Researcher: The target is the putative lipoprotein MAH_0816 from Mycobacterium avium subsp. hominissuis: CSSRSASAVSSTATVTVDGKDSTMHIVKCTQLEWYRMINIGSDFAGAKIVIDQRAHPVTAESVRIQNLNGFTGMYSRGGDGNADLRLSGDKFTITGTAHGYKADKPGDAATATFKIVTAC

The starting binder is an antibody Fv: VH: QVQLVQSGAEVKKPGASVKVSCKASGYTFIESAHNWVRQAPGQGLEWMGWIYLDFGMINYAQKVQGRVTMTADTSTSTAYMDLRSLRSDDTAVYYCARTKITGTDSYIDVWGQGTTVTVSS VL: DIVMTQTPLSLSVTPGQPASISCKSSQSLLDSNGNTKLYWYLQKPGQPPQLLIYKVSNRFSGVPDRFSGSGSGTDFTLKISRVEAEDVGIYYCMQAGYFPLTFGQGTKVEIK

Where does it sit?

Modeller: On a set of strands bearing the target's hydrophobic Leu32, Met37 and Val50, and on loops bearing Glu33, Trp34, Gln53 and Arg54. VH mainly covers the strands, and VL the loops. Every structure and binding outcome here is computed, not measured. Numbering runs sequentially along each chain, and I mark binder residues VH or VL, leaving the target's unmarked.

Researcher: In CDR-L1, VL Asn33 lies against Gln53 and hydrogen-bonds to it. Is the VL N33L mutant a stronger or weaker binder than the start?

Modeller: Neither, it is predicted to be about on par, so the start stays. Leucine keeps the packing without the hydrogen bond, suggesting that bond contributes little.

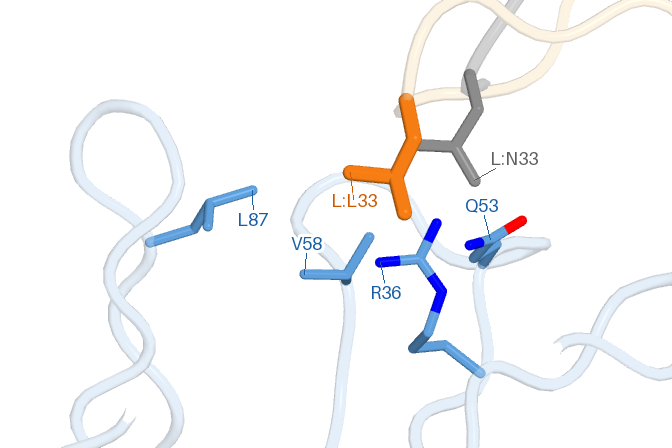
VL N33L near target Arg36 and Gln53, with the old side chain gray, the new one orange and target residues blue. Here and below, any dashes link polar atoms that lie close in one sampled model; some don't hold up in repeat predictions, and the text doesn't count them.

Researcher: VL Leu101, in CDR-L3, rests on Trp34. Is it true that VL L101Y would leave binding unaffected?

Modeller: No, predicted binding rises sharply, making this the best design so far. Tyrosine packs against Glu33 and hydrogen-bonds to it, while the VL Gly97 backbone gains a bond to Arg54. A ring tipped with a hydroxyl probably suits this acidic loop better than leucine does.

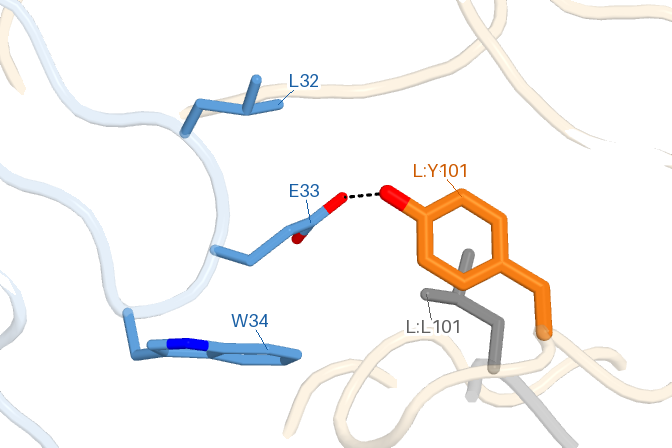
VL L101Y with target Leu32, Glu33 and Trp34.

Researcher: VH Asp105, in CDR-H3, only grazes Gln31. How does VH D105L change affinity?

Modeller: It is expected to stay about the same, so aspartate remains. Leucine is just as peripheral, apparently finding little surface to bury.

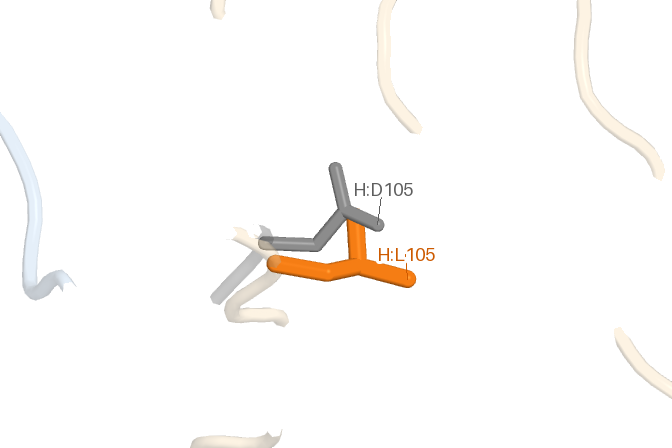
VH D105L, with no target residue near enough to draw.

Researcher: VH Gly56, in CDR-H2, hardly reaches Arg64, and VL Phe99, in CDR-L3, contacts Trp34 and Tyr35. Would switching to VH G56D + VL F99Y improve our hit?

Modeller: Yes, a slight predicted improvement, and both carry forward. The aspartate forms a salt bridge with Arg64. The tyrosine keeps Trp34 and trades Tyr35 for packing and a hydrogen bond with Glu33. Either substitution could account for the gain.

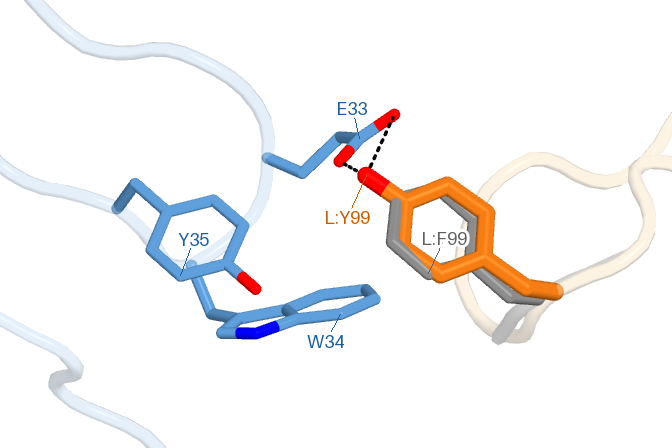
VL F99Y with target Glu33, Trp34 and Tyr35.

Researcher: VH Tyr52, in CDR-H2, sits against Leu32 and Met37. Is VH Y52F stronger or weaker than the best design so far?

Modeller: About level in the predictions, and it is not kept. Phenylalanine touches the same pair, so the hydroxyl seems dispensable.

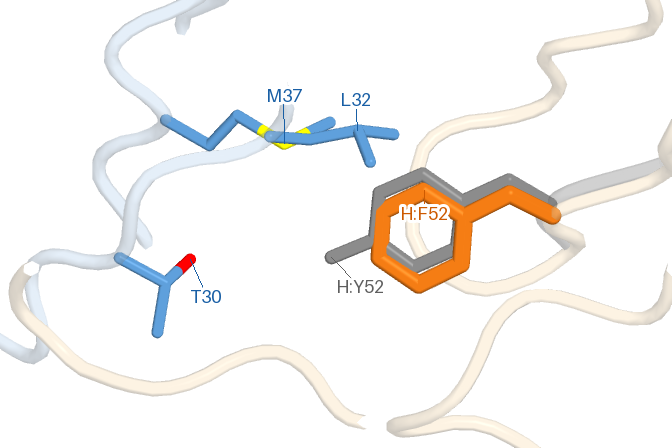
VH Y52F with target Thr30, Leu32 and Met37.

Researcher: VL Tyr99 now engages Glu33 and Trp34. Would VL Y99K leave binding unaffected?

Modeller: No, modelled binding drops, so tyrosine stays. Lysine touches Trp34 but makes no salt bridge with Glu33, despite their opposite charges. A ring probably fits here better than a flexible chain.

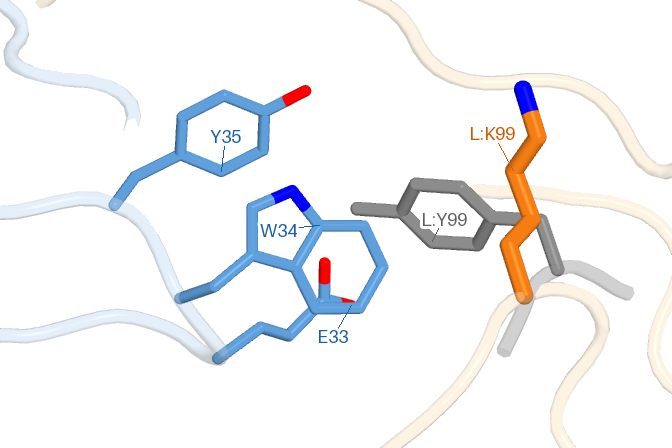
VL Y99K with target Glu33, Trp34 and Tyr35.

Researcher: VH Thr102, in CDR-H3, shares a backbone-to-backbone hydrogen bond with Gln31. How does VH T102L change affinity?

Modeller: It is predicted to lower it, and threonine stays. Leucine finds no lasting contact, and nearby VH Gly103 loses Arg36 while VH Ser106 loses Leu32. Threonine may help hold the loop's shape.

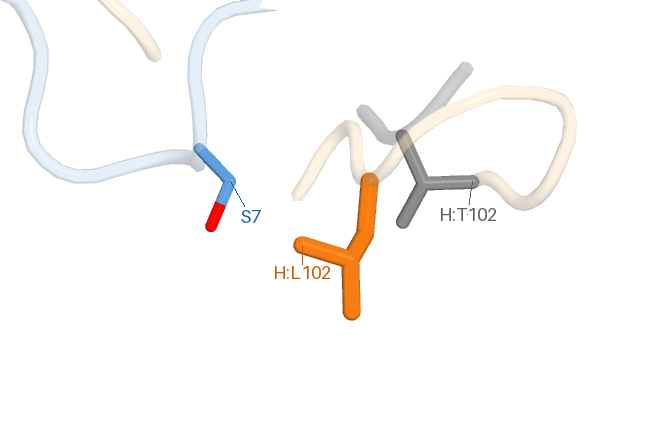
VH T102L near target Ser7.

Researcher: VH Phe55, in CDR-H2, nestles among Met37, Ile38, Lys48 and Val50. Would VH F55I + VH T102L, again replacing the threonine paired with Gln31, improve our hit?

Modeller: No, a computed setback, and neither is kept. Isoleucine reaches only Met37 and Val50, and leucine again has no stable partner. Since VH T102L fares worse alone, the isoleucine's share is unclear.

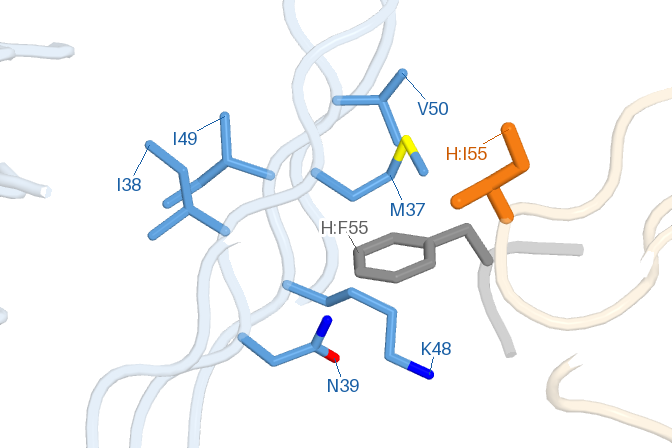
VH F55I with target Met37, Ile38, Lys48 and Val50.

Researcher: VH Ile101, in CDR-H3, leans on Leu32. Is the VH I101W mutant stronger or weaker?

Modeller: Far weaker by prediction, so isoleucine remains. Tryptophan leaves Leu32 for Arg4, Thr30 and Gln31, and both the Arg64 salt bridge and the VH Thr102 backbone bond disappear. Its bulk likely shifts the wider interface.

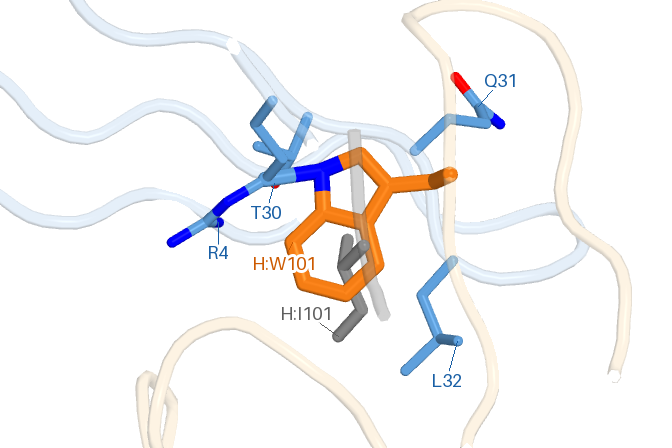
VH I101W with target Arg4, Thr30, Gln31 and Leu32.

Researcher: Back at VH Thr102 and its bond to Gln31, is it true that VH T102S would leave binding unaffected?

Modeller: No, predicted binding falls, and serine is set aside. It has no consistent contact, and the loop loses the same Arg36 and Leu32 contacts as with leucine. A hydroxyl alone seems insufficient, so threonine's branching may matter.

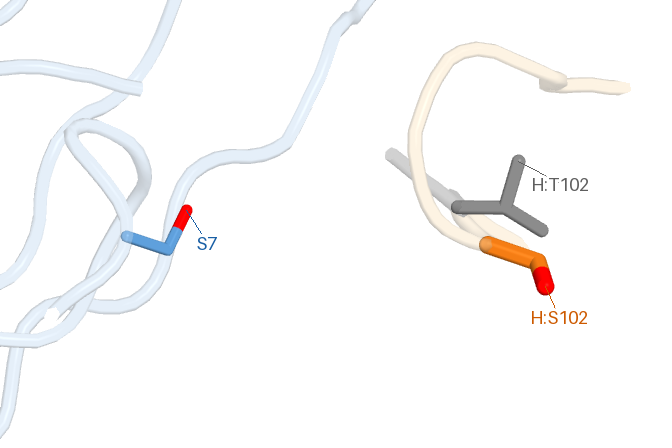
VH T102S near target Ser7.

Researcher: How does VH F55Y, on the ring touching Met37, Ile38, Lys48 and Val50, change affinity?

Modeller: It is expected to lower it, so phenylalanine stays. Tyrosine keeps those contacts except Ile38, and CDR-H3 again loses contacts with Arg36 and Leu32. The hydroxyl may be awkward to accommodate in this largely nonpolar patch.

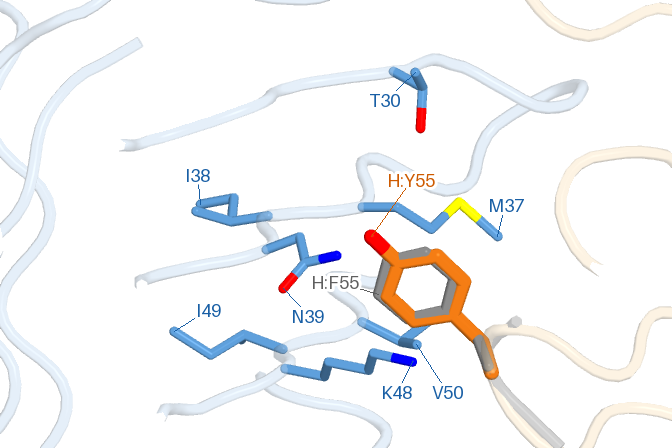
VH F55Y with target Met37, Ile38, Lys48 and Val50.

Researcher: VH Tyr52 still touches Leu32 and Met37. Would swapping the best design so far for VH Y52L improve our hit?

Modeller: Yes, a predicted improvement, and it carries forward. Leucine touches only Met37, but VH Ile101 now reaches Met37 too. Since phenylalanine makes little difference, removing the ring may be what lets these loops settle around the methionine.

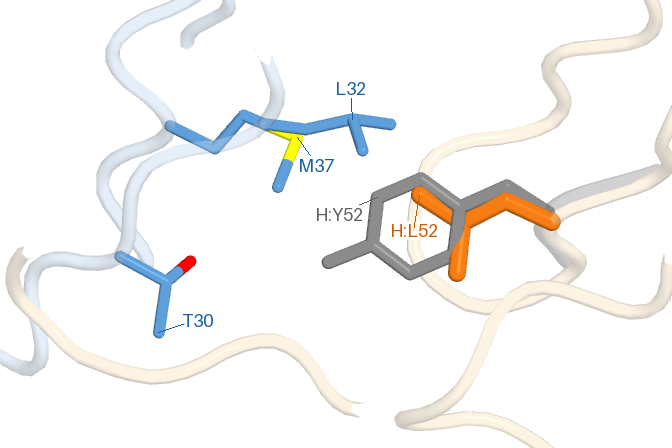
VH Y52L with target Thr30, Leu32 and Met37.

Researcher: VL Ser32, in CDR-L1, just brushes Gln53. Is VL S32N stronger or weaker?

Modeller: Neither, computed binding is similar, and serine stays. Asparagine hydrogen-bonds to His56 and the Arg54 backbone, but such bonds at the rim may merely replace bonds to water.

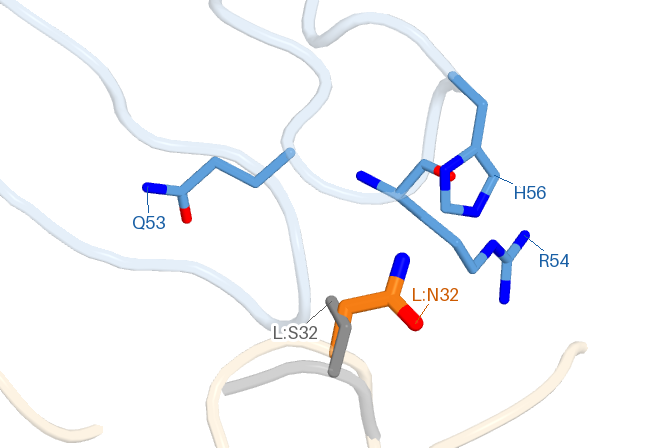
VL S32N with target Gln53, Arg54 and His56.

Researcher: Would VH T102H, replacing the threonine bonded to Gln31, leave binding unaffected?

Modeller: Yes, essentially unaffected as modelled, so threonine remains. Histidine packs against Ser5 and hydrogen-bonds to it and the Ala6 backbone, while the Gln31 bond passes to VH Gly103. Unlike leucine and serine, it finds partners of its own, which may compensate.

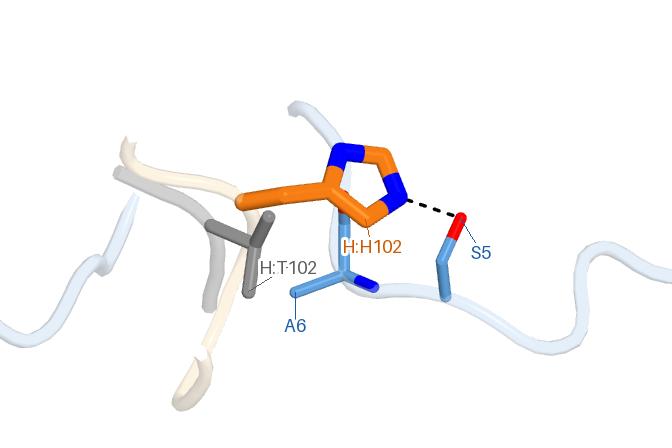
VH T102H with target Ser5 and Ala6.

Researcher: VH Gly103, in CDR-H3, hydrogen-bonds to Arg36 through its backbone. How does VH G103D change affinity?

Modeller: It is predicted to raise it, and the substitution is kept. Aspartate makes the same backbone bond, so the contacts don't explain the gain. A stiffer loop or attraction toward Arg36 is possible.

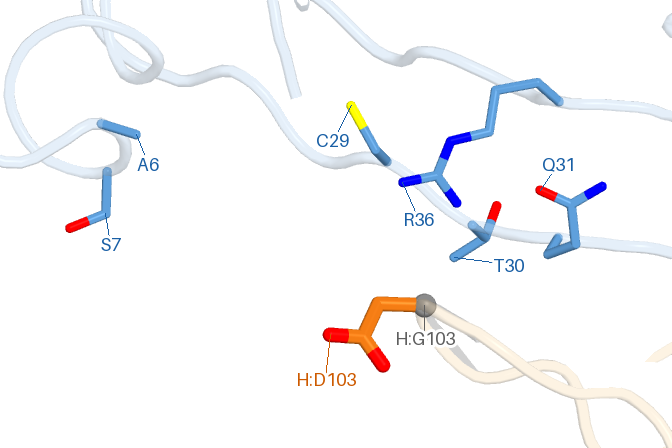
VH G103D with target Thr30, Gln31 and Arg36.

Researcher: VH Asp56 forms the salt bridge with Arg64. Would moving to VH D56Q improve our hit?

Modeller: No, a lateral change in the predictions, so aspartate stays. Glutamine lies against Arg64 and hydrogen-bonds to it, suggesting a negative charge is not essential here.

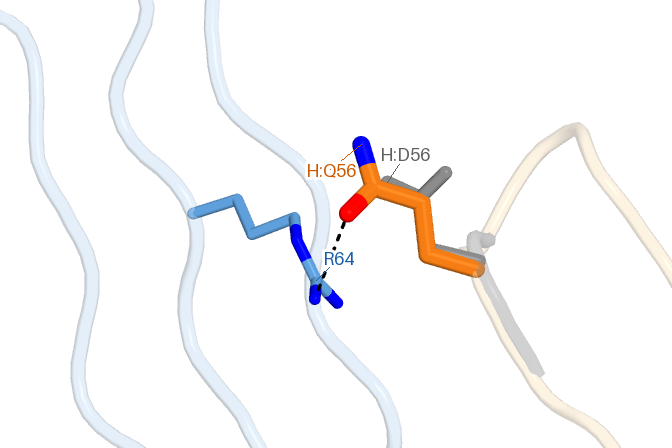
VH D56Q with target Arg64.

Researcher: Which design is best overall?

Modeller: VH Y52L + VH G56D + VH G103D + VL F99Y + VL L101Y, predicted to bind far better than the start, with a confidently modelled interface: VH: QVQLVQSGAEVKKPGASVKVSCKASGYTFIESAHNWVRQAPGQGLEWMGWILLDFDMINYAQKVQGRVTMTADTSTSTAYMDLRSLRSDDTAVYYCARTKITDTDSYIDVWGQGTTVTVSS VL: DIVMTQTPLSLSVTPGQPASISCKSSQSLLDSNGNTKLYWYLQKPGQPPQLLIYKVSNRFSGVPDRFSGSGSGTDFTLKISRVEAEDVGIYYCMQAGYYPYTFGQGTKVEIK

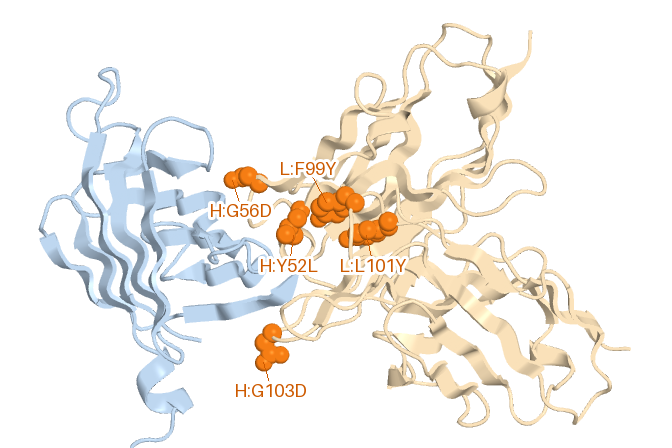
The final complex, with the target pale blue, the binder pale orange and side chains that differ from the start as orange spheres.

Researcher: What does this target want from a binder?

Modeller: The predictions favor well-fitted nonpolar side chains over Leu32, Met37 and Val50: leucine at VH 52, phenylalanine at VH 55 and isoleucine at VH 101. Around that patch they favor polar partners, above all tyrosine at VL 101 for Glu33. VH Asp54 pairs with Lys48, either aspartate or glutamine at VH 56 serves Arg64, and an aromatic ring at VL 99 covers Trp34. CDR-H3 holds Gln31 and Arg36 through its backbone, and does well with threonine at VH 102 and aspartate at VH 103.

They disfavor tryptophan at VH 101 most strongly, along with tyrosine at VH 55, lysine at VL 99, and leucine or serine at VH 102, where histidine is tolerated.